# Designing a minibinder against a COG3650 family protein

The target is a COG3650 family protein from Tabrizicola.

Target sequence: MMRLATIMLLMSPLAVMAEDFPARYAVSGVSSDNVLNIRAAPGAGSARIGELGPDTTDIEVLGLSENGRWGRIGMPEGNGWVAMRYLARQDQPEGTVIPRPLSCRGTEPFWRIGLLSRGDIYERLGENPVDLDLVAERPGDNGYEADLSAPDGTGFSLVVARGTCLDGMSDREFGWTGTLRIGGQGQDETLQGCCTLDHRQGE

Starting binder: MRLIKSEDEFFDFAKERIPDLNDDDPDEAQAIYDFFDEQARKLGYRNIEELYENKDFERVIKEAEEYLEEYRRRR

Folding the sequences together gives this model.
Amino acid sequence: MMRLATIMLLMSPLAVMAEDFPARYAVSGVSSDNVLNIRAAPGAGSARIGELGPDTTDIEVLGLSENGRWGRIGMPEGNGWVAMRYLARQDQPEGTVIPRPLSCRGTEPFWRIGLLSRGDIYERLGENPVDLDLVAERPGDNGYEADLSAPDGTGFSLVVARGTCLDGMSDREFGWTGTLRIGGQGQDETLQGCCTLDHRQGE
Amino acid sequence: MRLIKSEDEFFDFAKERIPDLNDDDPDEAQAIYDFFDEQARKLGYRNIEELYENKDFERVIKEAEEYLEEYRRRR
Repeated sequence: MMRLATIMLLMSPLAVMAEDFPARYAVSGVSSDNVLNIRAAPGAGSARIGELGPDTTDIEVLGLSENGRWGRIGMPEGNGWVAMRYLARQDQPEGTVIPRPLSCRGTEPFWRIGLLSRGDIYERLGENPVDLDLVAERPGDNGYEADLSAPDGTGFSLVVARGTCLDGMSDREFGWTGTLRIGGQGQDETLQGCCTLDHRQGE
Repeated sequence: MRLIKSEDEFFDFAKERIPDLNDDDPDEAQAIYDFFDEQARKLGYRNIEELYENKDFERVIKEAEEYLEEYRRRR
């Protein structure tokens, strides 16, 4: 009666992880005198709505087309599609939790927070930017959590979770929700927004 | 017998048969893939793999070479 059923269950989970989205990619296999076009729909015959240079990195892919050949990405005013053959998945550095760079923003009020390679920063329309210190980061149920502090001691708690998100500023669909709690004496403030891993280099 | 079950396998095969094919040019490569996919549908096949298993494939290869030349002229 020794563990035969347990062995059967160990075979299932390993095959699923190859399609984990959203994820960060770099352009690969494109010659220096060419570009990777961004299309309005999946397919080489679809209208070109933008382009990625051959050395572009930090592109977030939200998911695949039905046949798996095209990846959906963010654009300033919406979304587009690029051929997945010319994208290579980027590895996250060992010992990190949050896949930096990562940023979130919202519109009521207009705010944003960036967890960036050069440092963590909070901004709100009409106020000076605030440099933040990372206190802790951890995996969340469906994403990531970060605790940060401002120089004046104000606490920031960010929860990033997978989910379709529209920030009210464009037709662009995001793959992450962001909830930012800002604590001070008296009353906590909670802000809602969308997050992205897309921080393209070489624009 | 080669199986064409993925885009990478298709391009490995296509480069052998169409030596001028430049698969580090994404527009050209994807246009050629779409050409084969469309020819498969026109001929009543489910996909490129089924077309590859049929005698029509050799004719489609030759037509693809002509299509590529025309595609390059129009860029």

Every structure and binding outcome described here is computed, not measured.

## Helix 2 and the loop before it

What happens when the starting binder takes Asp23→Tyr in a loop and Asp27→Asn and Ala31→Val in helix 2? The trio is predicted to diminish binding greatly, leaving no reliable pose. Asp23 forms a salt bridge with target Arg85, while Asp27 pairs with target Arg39 and hydrogen-bonds to target Asn37. Neutralizing both acids plausibly costs attraction to these arginines, although the bulkier Val31 may also crowd target Ala44.

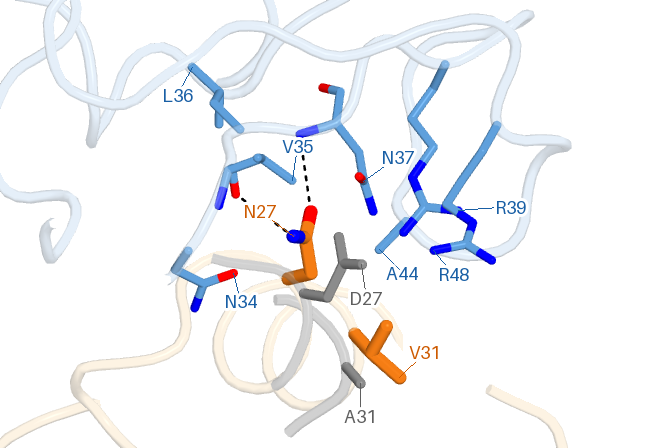
Asp27→Asn and Ala31→Val near target Asn37, Arg39 and Ala44, with old side chains gray, new ones orange and target residues blue. Throughout, dashed lines are the polar contacts of just the one model drawn; the text goes by what most predictions agree on, which may be fewer bonds.

How does the binder fare with Asp27→Glu plus the loop mutations Asp23→Gly, Asp24→Ser and Arg75→Glu? It comes out far behind in the prediction, again without a dependable pose. Glu27 keeps its charge but is longer, which may misalign it with target Asn37 and Arg39. Gly23 cannot form a salt bridge and may loosen the loop where Asp24 meets target Ser31. No single cause is isolated.

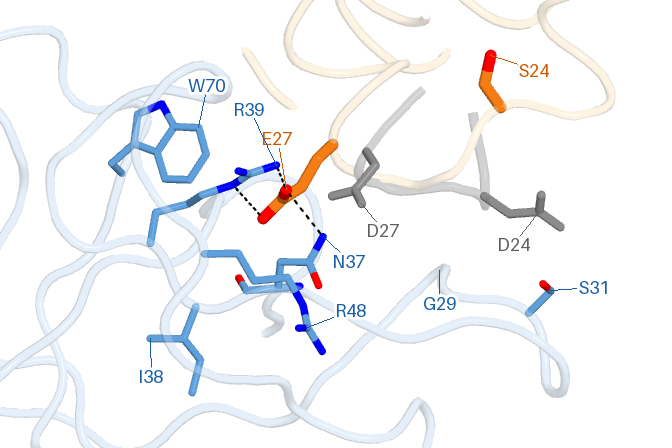
Asp27→Glu and Asp24→Ser with target Ser31, Asn37 and Arg39.

What about Ala29→Ser and Asp34→Trp, both in helix 2? This pair is computed to be strongly unfavorable, and its placement is uncertain. Binder Ala29 only grazes target Tyr86, but Asp34 hydrogen-bonds to the backbone of target Ala44 and pairs with target Arg69. A large, uncharged indole is a poor substitute for that carboxylate, making Trp34 the likelier cause.

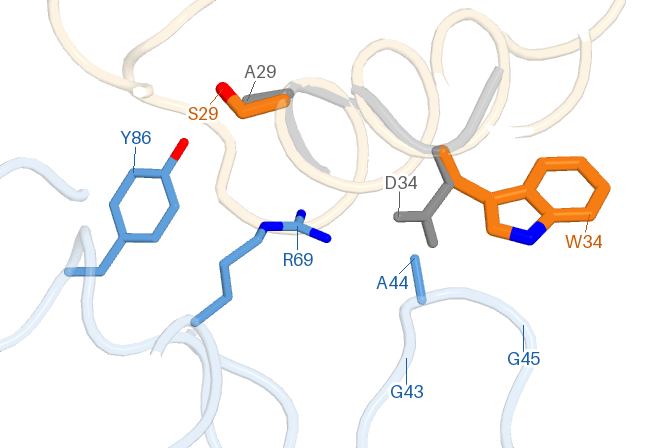
Asp34→Trp and Ala29→Ser laid onto the earlier pose, beside target Ala44, Arg69 and Tyr86.

What do Asp34→Glu and, in helix 4, Ile61→Val do? They are predicted to boost binding, and this variant becomes the current lead. Glu34 keeps the aspartate's interactions, adds a hydrogen bond to target Trp70 and rests against target Gly43 and Ala44. Binder Gln30 also gains contact with that tryptophan. Since position 61 has no lasting contact, the longer reach of glutamate is the probable explanation.

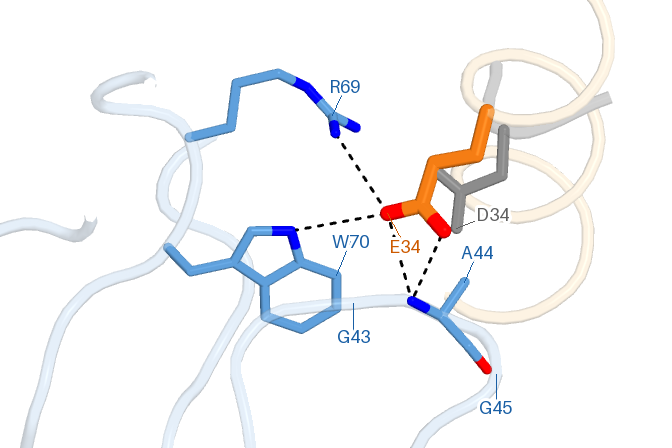
Asp34→Glu with target Gly43, Ala44, Arg69 and Trp70.

## Helices 1 and 4 and the central contacts

The next trial pairs Phe11→Leu in helix 1 with Arg72→Ile in helix 4: how does it compare? It comes out ahead in the prediction, and both mutations are kept. Leu11 lies against target Arg85 as the phenylalanine did, and position 72 stays off the interface. Elsewhere, binder Asp23 loses its bonds to target Arg85 and Tyr86, while binder Tyr71 settles against target Ala44 and hydrogen-bonds to its backbone and to target Arg39. Helix 4 may sit better, but neither mutation can be credited alone.

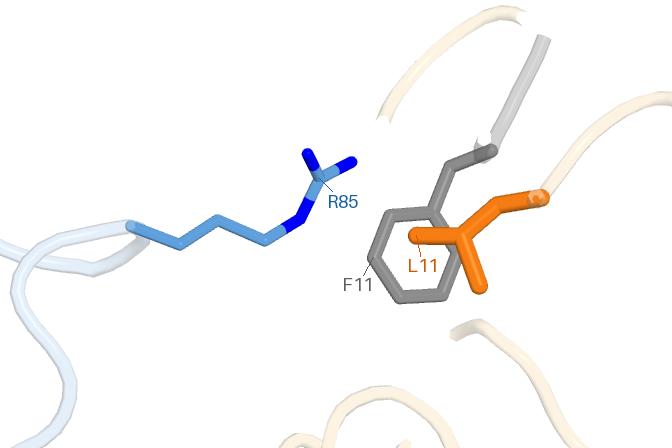
Phe11→Leu beside target Arg85.

What follows from Leu11→Phe with Glu34→His? Binding is predicted to diminish sharply, and no trustworthy pose emerges. Phe11 was compatible with earlier poses, so suspicion falls on His34. Its mostly neutral ring may be unable to reproduce the glutamate's hydrogen bonds to target Trp70 and the Ala44 backbone.

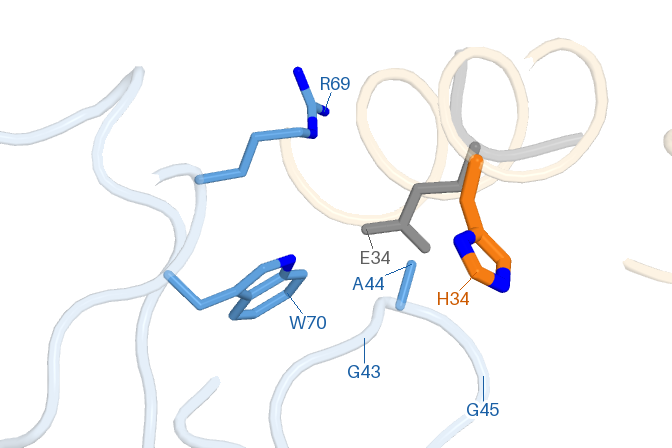
Glu34→His laid onto the earlier pose, among target Gly43, Ala44, Arg69 and Trp70.

How do Pro26→Asp, at the start of helix 2, and Glu34→Asp perform? The computed effect is very unfavorable, with no clear placement on the target. Pro26 nestles against target Val30 and Tyr86, a hydrophobic patch ill suited to a charge. Shortening Glu34 may contribute, but the starting binder docks with Asp34, which points toward the lost proline.

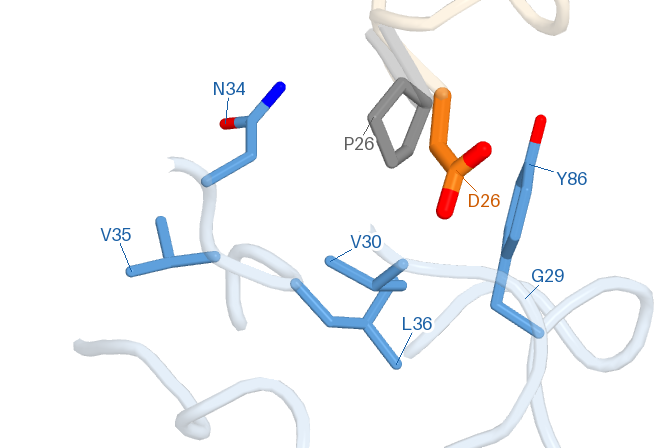
Pro26→Asp laid onto the earlier pose, near target Val30, Leu36 and Tyr86.

What is the effect of Leu11→Phe and Glu16→Arg in helix 1, with Asp24→Ser in the following loop? Predicted binding is about unchanged, so the current lead stays. Phe11 still meets target Arg85, Arg16 has no lasting contact, and Ser24 forms a backbone hydrogen bond with target Ser31. Binder Asp23 regains its bonds, but binder Tyr71 loses its hydrogen bonds and Glu34 its bond to target Trp70. Gains and losses seem to cancel.

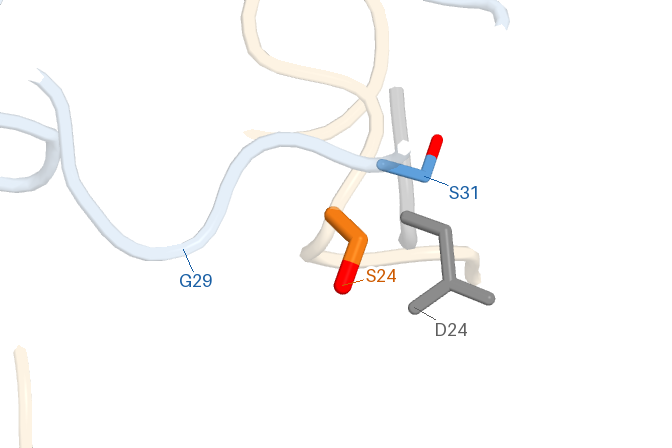
Asp24→Ser beside target Gly29 and Ser31.

## Around target Arg69 and Trp70

What comes of Gln30→Met and Tyr33→Ile in helix 2, with the loop mutation Asn54→Gly? The set is computed to be favorable and becomes the current lead, in a shifted pose. Gln30 had hydrogen-bonded to target Arg69 and touched target Ala83 and Tyr86. Met30 gives up that bond but fits among target Arg69, Trp70, Ala83, Arg85 and Tyr86, whose rings and hydrocarbon portions plausibly suit a flexible, nonpolar chain. Ile33 takes over the tyrosine's contact with target Arg69, and binder Asp37 gains a salt bridge to it. Gly54 is off the interface, and individual contributions remain unknown.

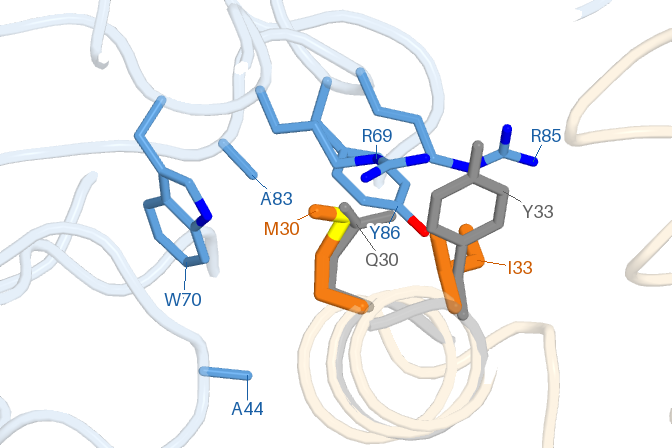
Gln30→Met and Tyr33→Ile, with the old binder laid onto the new pose, among target Arg69, Trp70, Ala83, Arg85 and Tyr86.

Where do Leu3→Trp, near the N-terminus, and Ile33→Gln leave the design? They put it far behind in the prediction. Trp3 only brushes target Arg69, and Gln33 still lies against it, but the pose moves. Binder Glu7 loses its salt bridge to target Arg85, and binder Asp37 no longer nestles against Arg69. A compact hydrophobic residue at 33 may seat the helix better.

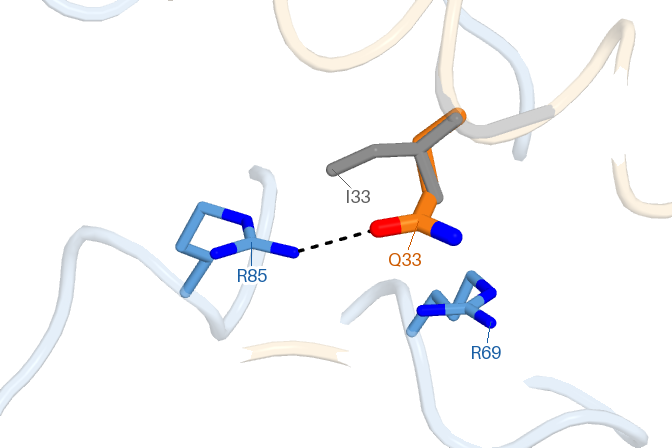
Ile33→Gln with target Arg69 and Arg85.

And Glu7→Lys in helix 1, together with Ile33→Tyr? These are predicted to diminish binding substantially, and the pose shifts. Glu7 bridges target Arg69 and Arg85, whereas Lys7 hardly reaches Arg85 and probably repels both. Tyr33 maintains contact with target Arg69, though its bulk may disturb the fit.

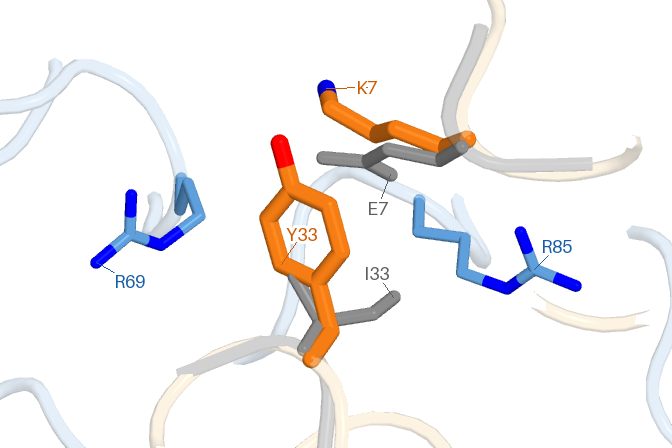
Glu7→Lys and Ile33→Tyr with target Arg69 and Arg85.

How does a trial of Leu11→Phe, Ala31→Leu, Glu34→Pro and Tyr71→Trp turn out? It is computed to be highly unfavorable and yields no credible pose. Proline cannot make Glu34's hydrogen bonds and tends to distort helices. Leu31 adds bulk near target Ala44, and Trp71 lacks the hydroxyl that tyrosine can offer target Arg39 and Ala44. Any of these could matter.

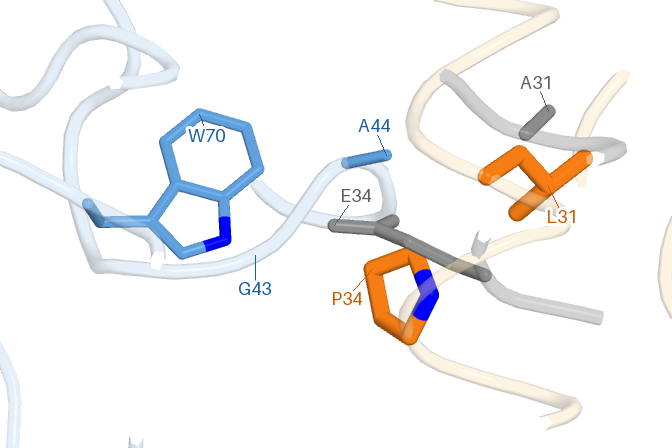
Glu34→Pro and Ala31→Leu with target Gly43, Ala44 and Trp70.

What results from Asp8→Ser in helix 1, Asp27→Glu and Asp37→Thr in helix 2, and Glu49→Ala in helix 3? The variant comes out well behind in the prediction. Ser8 and Thr37 trade salt bridges with target Arg85 and Arg69, respectively, for neutral hydrogen bonds. Glu27 keeps the aspartate's partners and also reaches target Arg48, while Ala49 drops a marginal contact. The lost charges may outweigh the new salt bridge.

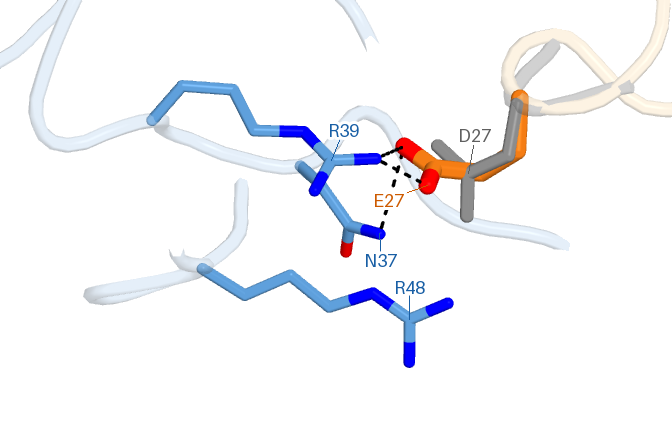
Asp27→Glu with target Asn37, Arg39 and Arg48.

What if helix 2 takes Met30→Leu, Ile33→Val, Glu34→Asp and Asp37→Glu? A large drop in binding is predicted, along with a changed pose. Leu30 loses touch with target Arg69 and Arg85, and Val33 scarcely reaches Arg69. Asp34 pairs with that arginine but lets go of target Trp70, and Glu37 keeps its salt bridge without fitting as closely. Each swap preserves chemical character, so length and shape appear to matter here.

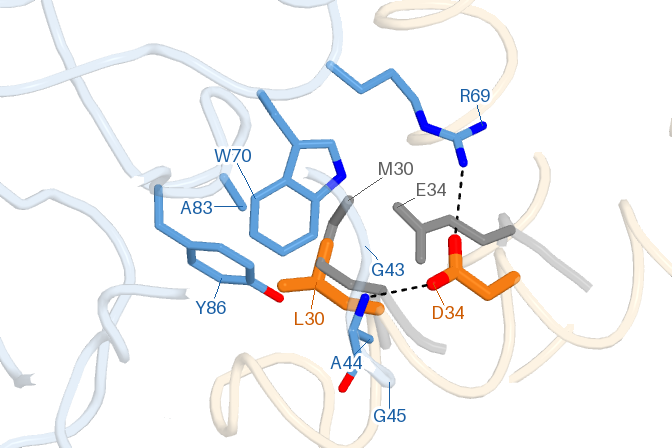
Met30→Leu and Glu34→Asp with target Ala44, Arg69, Trp70, Ala83 and Tyr86.

## The binder's ends and the target's Ala44 loop

What do Leu3→Ile and Lys5→Arg near the N-terminus do alongside Tyr52→Thr and Glu53→Asn in helix 3? They are predicted to boost binding, and all are carried into the current lead. Lys5 had brushed target Met2 and Thr6, but none of the new residues holds a lasting contact. Binder Asp25 gains a hydrogen bond to target Asn34; beyond that, the contacts do not explain the result.

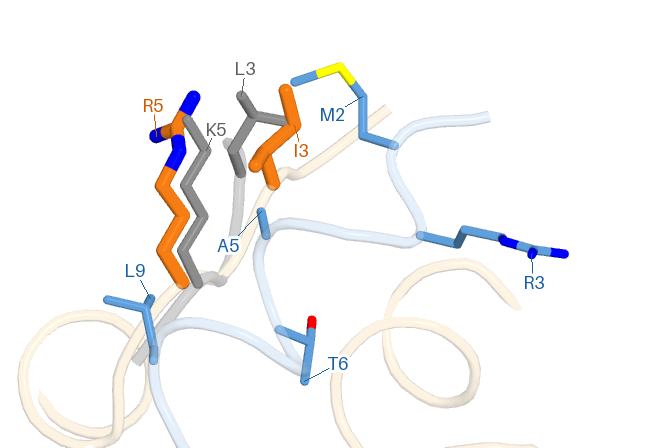
Lys5→Arg and Leu3→Ile near target Met2, Arg3 and Thr6.

How do Ser6→Thr, Ala29→Val, Glu49→Ile and Tyr71→Phe compare? They come out about level in the prediction and are not kept. Thr6 and Ile49 stay off the interface, while Val29 makes fuller contact with target Tyr86. Phe71 still rests on target Ala44 but loses the tyrosine's hydrogen bonds. Either that hydroxyl is dispensable or other changes compensate.

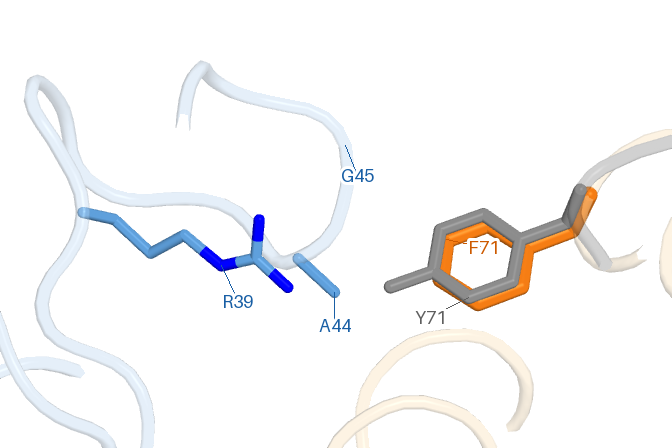
Tyr71→Phe with target Arg39, Ala44 and Gly45.

What happens with Arg5→Glu and Glu34→Asp? The pair is computed to be unfavorable. Position 5 has no lasting contact either way. Asp34 holds the backbone of target Ala44 but loses target Trp70, and binder Asp37 fits less closely against target Arg69. This supports the inference that position 34 benefits from glutamate's length.

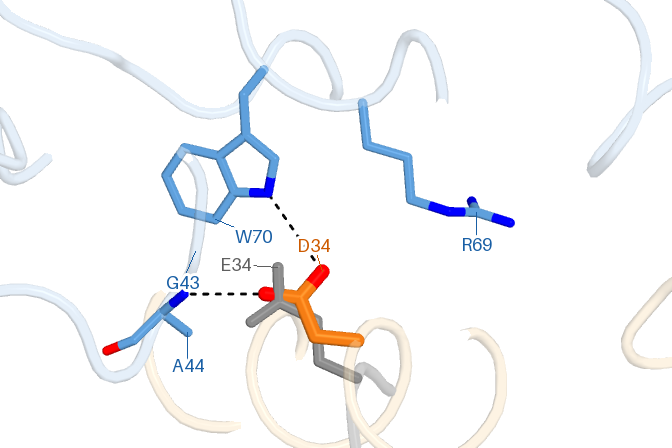
Glu34→Asp with target Gly43, Ala44, Arg69 and Trp70.

What about the loop mutations Arg5→Gly, Arg46→Gln and Arg75→Tyr? The design comes out behind in the prediction. Positions 5 and 46 are off the interface. Arg75 only grazed target Arg48, whereas Tyr75 lies against it and hydrogen-bonds to the backbone of target Gly45. However, binder Asp25 loses its bond to target Asn34 and binder Asp37 its snug fit with target Arg69, which may outweigh the gain.

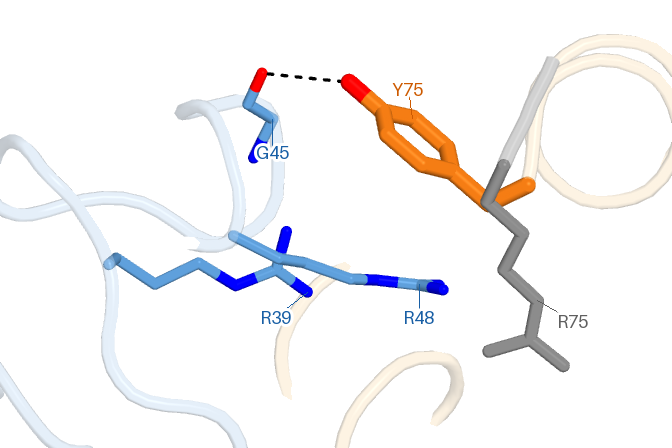
Arg75→Tyr with target Arg39, Gly45 and Arg48.

## The whole interface

The best design overall is the lead that gained Ile3, Arg5, Thr52 and Asn53, on top of Leu11, Met30, Ile33, Glu34, Gly54, Val61 and Ile72. It comes out far ahead of the start in the prediction, with a confidently modelled interface.

Final binder: MRIIRSEDEFLDFAKERIPDLNDDDPDEAMAIIEFFDEQARKLGYRNIEELTNGKDFERVVKEAEEYLEEYIRRR

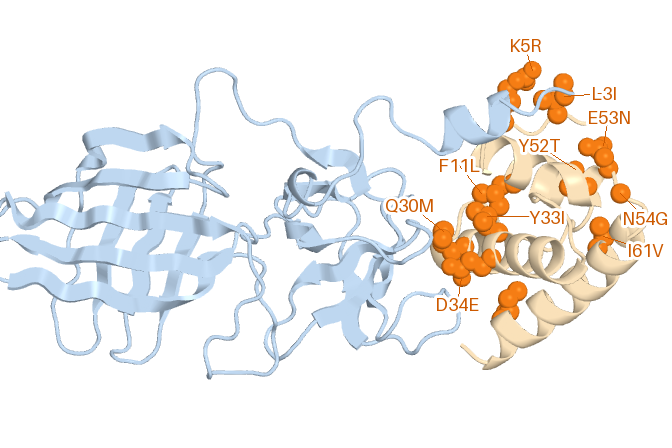
The final complex, with the target pale blue, the binder pale orange and side chains that differ from the start as orange spheres.

The predictions favor a hydrophobic center on helix 2: binder Pro26 against target Val30 and Tyr86, flexible Met30 among target Trp70, Ala83 and Tyr86, and compact Ile33 against target Arg69. Around it they favor acids, with binder Glu7, Asp8 and Asp37 facing target Arg69 and Arg85, and binder Asp27 meeting target Asn37 and Arg39. Position 34 does best as glutamate, long enough to link target Trp70 and the Ala44 backbone. At the edges, binder Asp25 bonds to target Asn34, and a tyrosine or phenylalanine at 71 covers target Ala44.

Although mutations were always tested in groups, the predictions argue against neutralizing or reversing the arginine-facing acids, placing a charge at 26, reshaping the side chains at 30 and 33, or giving position 34 a shorter or ring-shaped residue.